# Fitting a minibinder to a Vibrio PadR family regulator

A tyrosine on one of the target's helices stood at the centre of this site, offering a ring for nonpolar contact and a hydroxyl for hydrogen bonding. The target was a PadR family transcriptional regulator from Vibrio, and the binder was a helical protein of 71 residues.

Target sequence: MSKQHPVAINTLDQAILTEIEKSPLTGYSLTKILPINTGWAASHQQIYRQCDKLEQRGFIEYREIPNDGKPDAKEYRLTEDGKEVLRELVEEEQFKLETFRNKSTVMLAAGSVSYFVAAIDVLSNAIQTIRTKLEVIECPIQRMNLELELDHKKADLSFADRAKDLLCAK

Starting binder: GLKEEAEVLFDQLMAMLKFFEKHGLPEEENEADAAASALAFVDEDDEEAMKKVLEEARKKISEFRKKYLGQ

Folding the sequences together gives this model.
């Protein structure tokens, strides 16, 4: 059920369109809410740049927030074309397995005990930080995103523990 | 290089945006957003446009610092 199109809408673009559909937003507002609401990481500059590109493609438009005598901020909202492309992407996106890559598997092959000793400490601290954040998150979607991150870090920690044990047994 | 400086100035503008939001200065927040947009939108392959945008960003950040952070 793939749809042909001249230029693909990437995941960052879809995240931007998804959040702007909820309410009009500036580039700065998107830098704050995208990681929280969608979990998708991107640099702040990339977010601003993609807003410009989406506007050039006619999927979003802006109005200037009044600011006496000075350059105005751009507040974005979806155009009708933007609403349609978002709806089509949401309806047609299929789950695909991604190539698995993890530097820890390379470091296991290299036999680096010190890498895994450090990894255990870093991962344990990160897991604790995530658990603390989970105590105060009320939004179910934001909670699920953070729990996914936690599950990944737990798997990484389990691998690091086992890698250290294997390498030390020799 | 010009690209590396643009990244530094952009980060400084993000810090200013955070400051203005925290202190309830919405007009200044909008001005900083416009400056950040100009840096993000410039064609990095156009050296003269890059130099102009960087100069304007430096000036704007200096004006913000003088008025709001450190006389």
């Amino acid at each position: 059920m793939s749809k042909q199109h001249p230029v693909a809408i990437n995941t960052l673009d879809q995240a931007i369109l998804t959040e702007i559909e909820k309410s009009p937003l500036t580039g700065y507002s998107l830098t704050k809410i995208l990681p929280i609401n969608t979990g998708w990481a991107a640099s702040h500059q990339q977010i601003y740049r993609q807003c410009d590109k989406l506007e050039q493609r006619g999927f979003i438009e802006y109005r200037e927030i009044p600011n006496d005598g000075k350059p105005d901020a751009k507040e974005y909202r979806l155009t009708e074309d933007g609403k349609e492309v978002l709806r089509e992407l949401v309806e047609e996106e299929q789950f695909k397995l991604e190539t698995f890559r993890n530097k820890s598997t390379v470091m296991l092959a290299a036999g680096s005990v010190s890498y895994f000793v450090a990894a255990i400490d870093v991962l344990s601290n990160a897991i604790q930080t995530i658990r603390t954040k989970l105590e105060v998150i009320e939004c179910p979607i934001q909670r699920m995103n953070l729990e996914l991150e936690l599950d990944h870090k737990k798997a990484d920690l389990s691998f690091a523990d086992r890698a250290k044990d294997l390498l030390c047994a020799k | 290089g010009l690209k590396e400086e643009a990244e530094v100035l952009f980060d400084q503008l993000m810090a200013m945006l955070k400051f203005f939001e925290k202190h309830g200065l919405p007009e200044e927040e909008n001005e900083a957003d416009a400056a950040a947009s100009a840096l993000a939108f410039v064609d990095e392959d156009d050296e003269e446009a890059m130099k102009k945008v960087l100069e304007e960003a430096r000036k704007k950040i200096s004006e913000f610092r003088k008025k709001y952070l450190g006389q």

The structures and outcomes described here are model predictions, and none was tested at the bench.

That tyrosine was the target's Y48. Binder F10 and M14 approached it from helix 1, and D33, A36, S37, A40 and F41 from helix 2. Another target tyrosine, Y28, met binder L17, E21, E29 and D33, while a target loop including K70, P71 and A73 lay alongside helix 2. Each design added binder mutations to the incumbent, the best design so far, and was compared with it.

## E7S and F10S

Seemingly, the E7S/F10S variant's predicted affinity was far lower than the incumbent's. In helix 1, binder F10 had rested against target H44, Q45 and Y48, whereas E7 only grazed Q45. The variant could not be placed reliably. Losing the phenyl ring is a plausible cause, although the mutations were not separated.

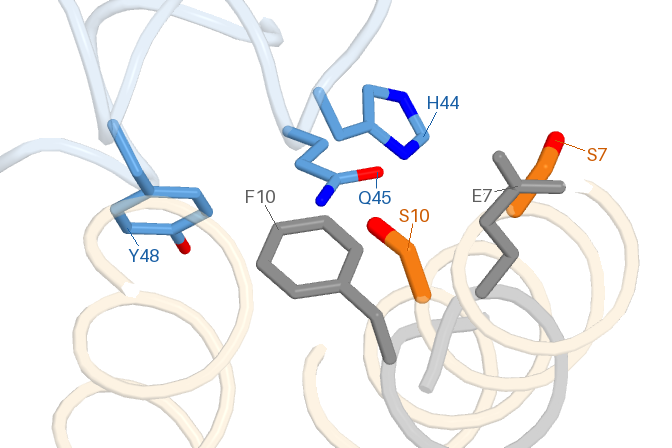
F10S and E7S near target H44, Q45 and Y48, with old side chains in gray, new ones in orange and target residues in blue. Each close-up shows one of several predicted models, with close polar atoms joined by dashes; the description keeps to bonds found in a majority of the models.

## L17A

The expected effect of L17A on affinity was negligible, and the incumbent stayed. Alanine kept the leucine's contact with target Y28 from helix 1, and binder M14 now reached that ring too. The neighbouring methionine may have made up for the lost bulk.

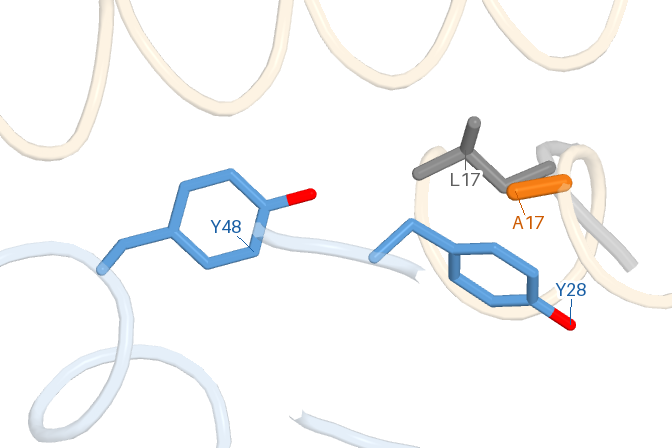
L17A with target Y28 and Y48.

## E21D

It seemed from the model that the E21D variant bound more strongly, and it became the incumbent. Binder E21, in helix 1, had lain against target Y28 and K32, with a hydrogen bond to the tyrosine and a salt bridge to the lysine. Aspartate kept all of this except the close packing with K32. Being shorter, it may have made the same polar bonds with less flexibility to give up.

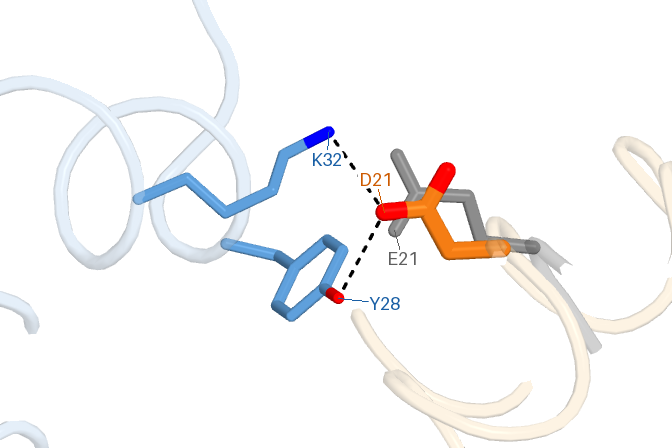
E21D with target Y28 and K32.

## N30H

Against the target, the N30H variant was predicted to perform on par with the incumbent, and it was not kept. Histidine at this helix 2 position touched target I65 and A73, as asparagine had. Elsewhere, binder E27 came close to the like-charged target D68, with no evident net cost.

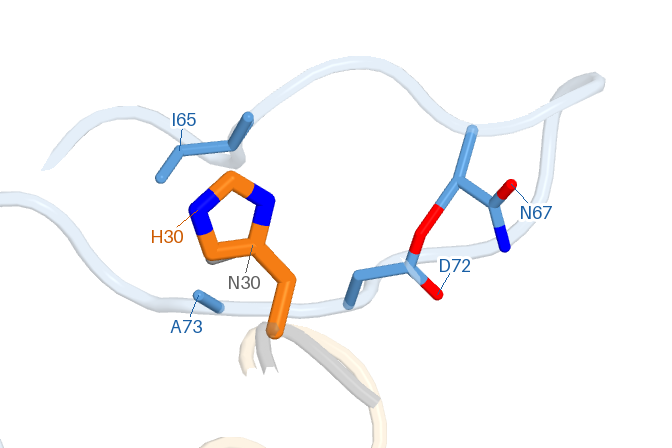
N30H beside target I65, N67, D72 and A73.

## L17I and E31Q

The computed affinity of the L17I/E31Q variant was far below the incumbent's. Binder L17 had contacted target Y28, and E31 in helix 2 had formed a salt bridge with target K70. No dependable complex emerged for the variant. Isoleucine branches close to the backbone and glutamine removes a charge, but neither could be singled out as the cause.

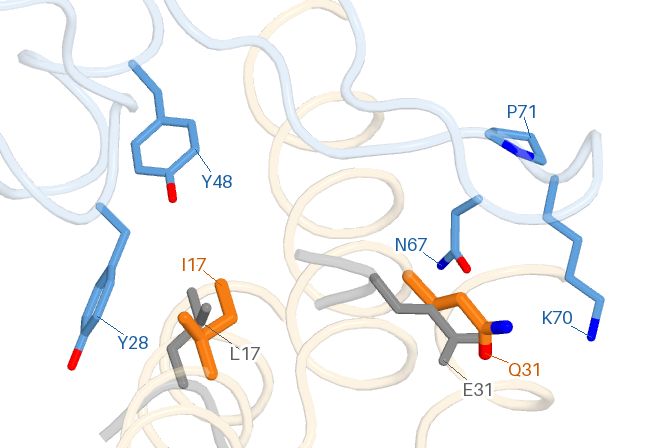
E31Q and L17I with target Y28, Y48, N67, K70 and P71.

## F10V and D21F

Together, F10V and D21F had essentially no expected effect on affinity, and the incumbent stayed. The binder did, however, settle differently. Its V10 met target Y28 and Y48, where F10 had met H44, Q45 and Y48. F21 found no lasting partner in place of the aspartate's bonds to target Y28 and K32. The tie therefore said little about whether the original arrangement could spare either residue.

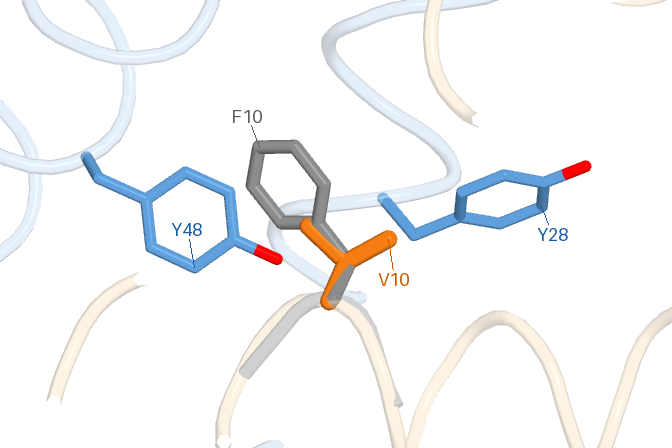
F10V with target Y28 and Y48, with the old binder superposed on the new pose.

## E31A

The E31A variant seemed, in the prediction, to bind more strongly, and it became the incumbent, carrying D21 forward. Alanine gave up the salt bridge to target K70 and only brushed N67, K70 and P71. Meanwhile binder E28, a turn earlier in helix 2, paired with K70. The lysine thus kept an acidic partner, and a small, helix-favoring residue may have sat more easily beside the loop.

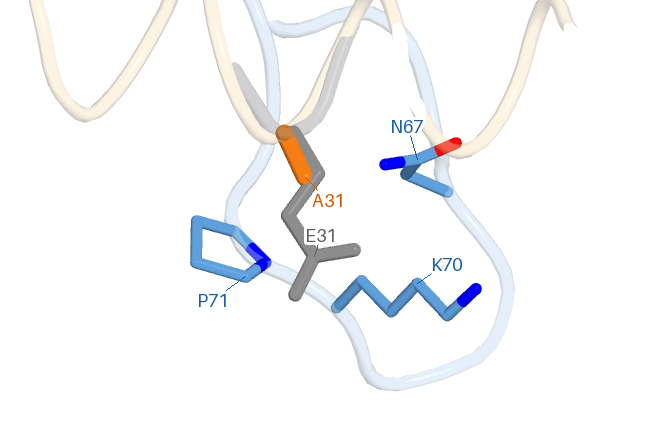
E31A beside target N67, K70 and P71.

## S37Y

The S37Y variant was predicted to perform far worse than the incumbent. Binder S37 had sat directly against target Y48, and with tyrosine there the model found no convincing placement. Most likely, helix 2 passed too close to the target's ring to admit another aromatic side chain.

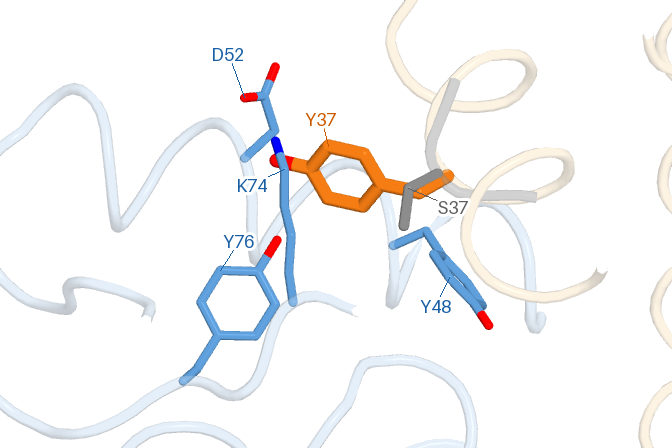
S37Y near target Y48, D52, K74 and Y76, with the variant superposed on the earlier design's pose.

## A40D and F41Y

Seemingly, the A40D/F41Y variant had far lower modelled affinity than the incumbent. In helix 2, binder A40 had contacted target Y48, and F41 had spanned Y48, D52 and K74. The binder moved, leaving D40 against target T31 with a backbone hydrogen bond to K32, which Y41 only skimmed. A charge beside the Y48 ring may have been costly, though the added hydroxyl at 41 could also have contributed.

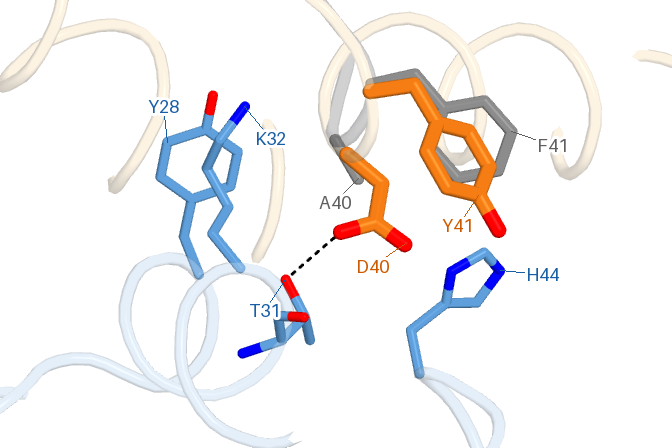
A40D and F41Y with target Y28, T31, K32 and H44, with the old binder superposed on the new pose.

## L17W and D33V

The predicted effect of L17W with D33V on affinity was severely detrimental. Binder D33 had linked the target's tyrosines, hydrogen bonding to the backbone of Y28 and to Y48, while L17 leaned on Y28. The variant had no trustworthy bound structure. Valine cannot make those side-chain bonds, and tryptophan may have crowded Y28, so either could explain the loss.

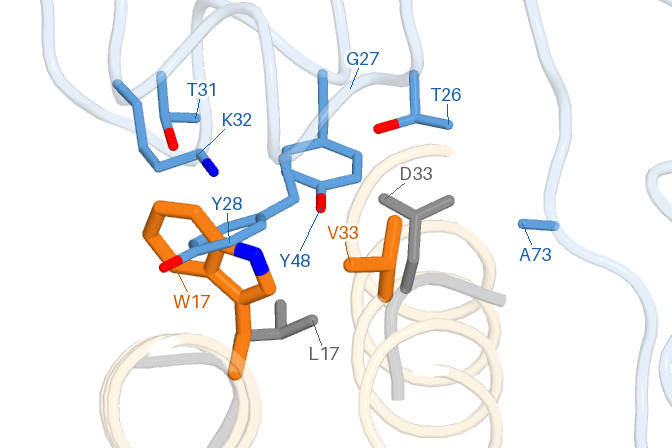
D33V and L17W near target T26, G27, Y28, T31, K32, Y48 and A73, with the variant superposed on the earlier design's pose.

## E7S and E29L

It seemed that the E7S/E29L variant bound less strongly than the incumbent in the model. The binder shifted, and S7 hydrogen bonded to target T26, where E7 had been at the fringe of Q45. At the start of helix 2, L29 lost the glutamate's contact with target Y28. That loss may have mattered, but the paired mutations and the movement left the cause uncertain.

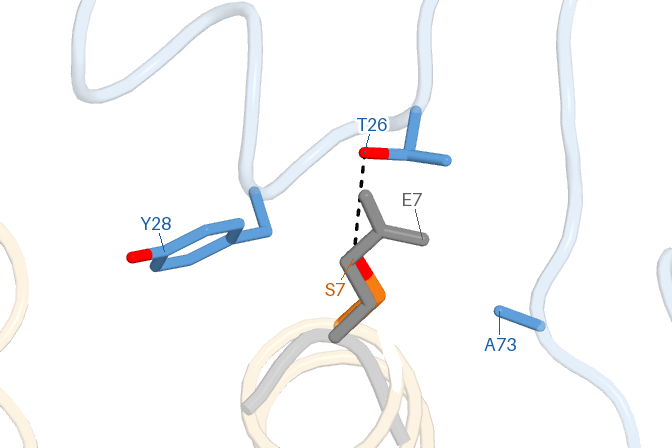
E7S with target T26, Y28 and A73, with the old binder superposed on the new pose.

## N30H with A31 in place

On the incumbent that now carried A31, N30H was predicted to perform about equally well and was set aside. Binder N30 touched target A73, and histidine reached I65 as well. The added contact brought no evident gain, suggesting that this position accepted either polar side chain.

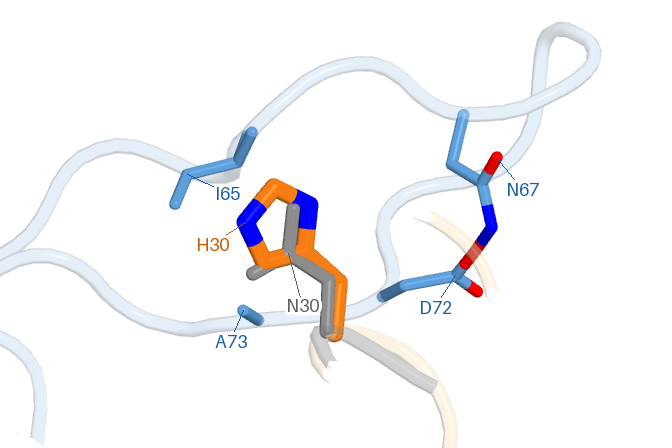
N30H next to target I65, N67, D72 and A73.

## L17F and A31M

The L17F/A31M variant's computed affinity was lower than the incumbent's. In a changed orientation, binder F17 met target Q45 instead of Y28, and M31 lost the alanine's light contact with the loop around target P71. Both mutations added bulk, and either might have displaced the binder.

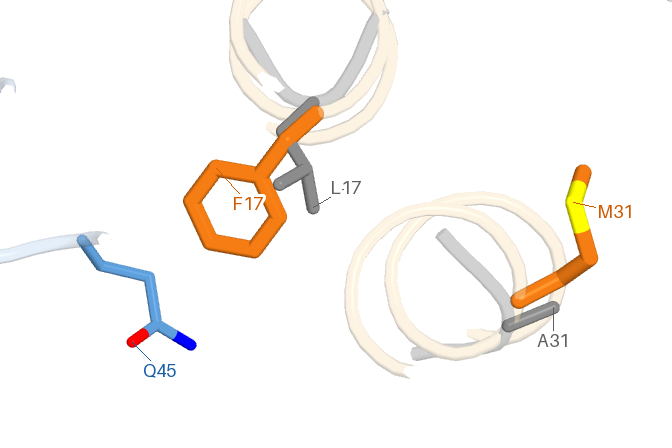
L17F and A31M with target Q45, with the old binder superposed on the new pose.

## K18V

No appreciable effect on affinity was expected from K18V, and it was not carried forward. From helix 1, binder K18 had only just reached target Y28 and H44, and valine kept a faint contact with Y28. The position was probably too peripheral for the change in charge or shape to count.

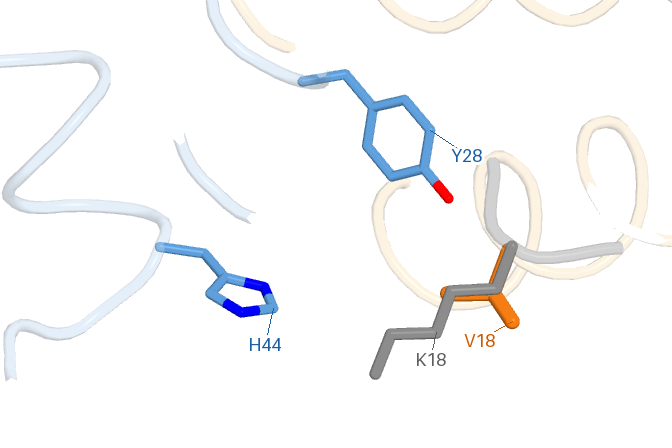
K18V with target Y28 and H44.

## F41T and K60M

The F41T/K60M variant appeared to bind more strongly in the model, and it became the incumbent. Binder T41 retained the contact with target D52 but gave up those with Y48 and K74. Position 60, in helix 3, made no lasting target contact as either lysine or methionine.

Elsewhere, binder D33 shifted its packing from target Y48 to Y28, and A40 regained a backbone hydrogen bond to target R49, while binder E44 lost its salt bridge to that arginine. A smaller, polar residue beside D52 may have let helix 2 settle, but an indirect benefit from M60 could not be excluded.

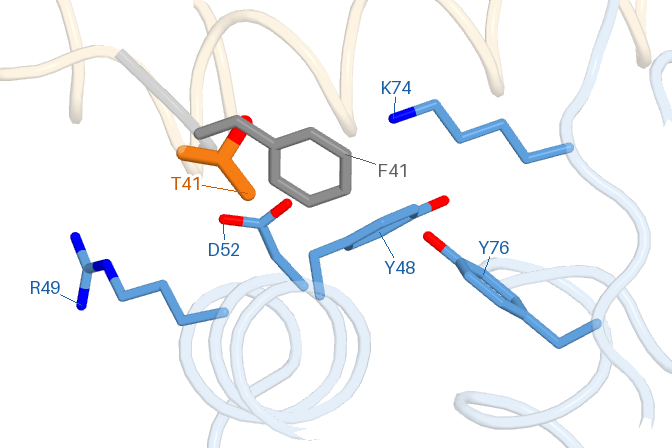
F41T with target Y48, R49, D52, K74 and Y76.

## F10W and M60W

Against the target, the F10W/M60W variant was predicted to perform worse than the incumbent. Binder W10 kept the contacts with target H44, Q45 and Y48, and W60 newly reached K70 and P71, but binder M14 lost touch with Y48. The larger ring at 10 may have edged the methionine aside, although W60 could also have disturbed the fit.

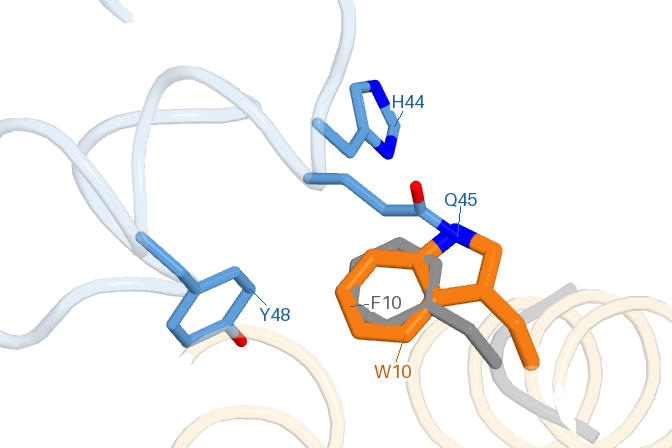
F10W with target H44, Q45 and Y48.

## E29D

Seemingly, E29D lowered the predicted affinity relative to the incumbent. Aspartate lost the glutamate's contact with target Y28. Contacts gained elsewhere did not compensate: binder L17 made a backbone hydrogen bond with target Y28, N30 met N67, and D33 lay against Y48 again. With the charge unchanged, the glutamate's reach probably mattered, which was consistent with leucine also failing to hold this contact.

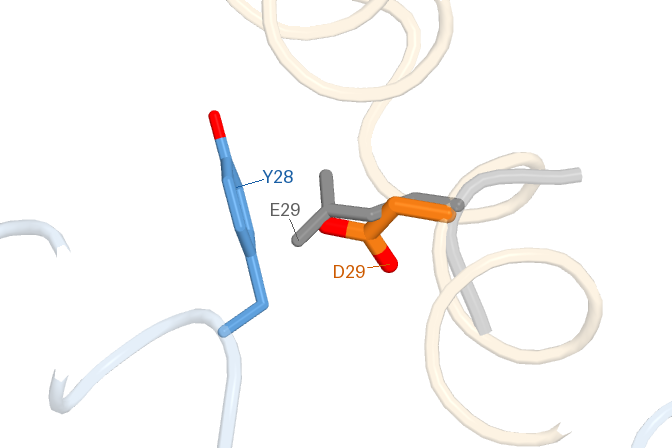
E29D with target Y28.

## E28L and A40R

The expected effect of E28L with A40R on affinity was strongly detrimental. Binder E28 had paired with target K70, while A40 nestled against Y48 with a backbone hydrogen bond to R49. The variant could not be positioned with any certainty. Leucine removed the salt bridge, and arginine brought bulk and positive charge near target R49, so both were plausible causes.

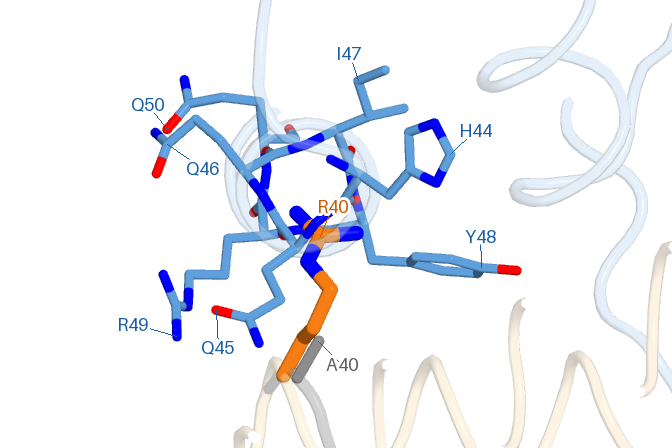
A40R near target H44, Q45, Q46, I47, Y48, R49 and Q50, with the variant superposed on the earlier design's pose.

## The resulting binder

The best design overall carried E21D, E31A, F41T and K60M. It was predicted to bind far better than the starting binder, with a confidently modelled interface.

Final binder: GLKEEAEVLFDQLMAMLKFFDKHGLPEEENAADAAASALATVDEDDEEAMKKVLEEARKMISEFRKKYLGQ

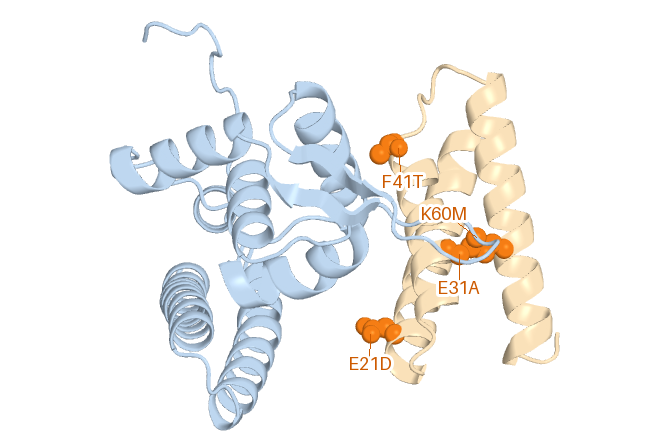
The final complex, with the target in pale blue, the binder in pale orange and side chains that differ from the start as orange spheres.

## What this target wants from a binder

The predictions favored a close fit around target Y48. Binder F10 and M14 supplied nonpolar cover from helix 1, while small residues at 36, 37 and 40 let helix 2 lie alongside. Tyrosine at 37 was strongly disfavored, as were both paired designs with a charged residue at 40. Threonine suited position 41, beside target D52, though it was only tried together with K60M.

Around target Y28, the predictions favored acidic side chains of particular lengths: aspartate at binder 21, also pairing with target K32, and glutamate at 29. Binder D33, bonded to both tyrosines, appears worth preserving, although its only replacement was part of a pair. Position 17 accepted leucine or alanine, whereas paired designs with isoleucine or an aromatic residue there lost ground.

At the target's loop, the predictions favored alanine at binder 31 against P71, with binder E28 as the partner for K70. Positions 18 and 30 tolerated the substitutions tried. Overall, the models argued against adding bulk where the helices already lay close to the target, and against counting a new contact as a gain in itself.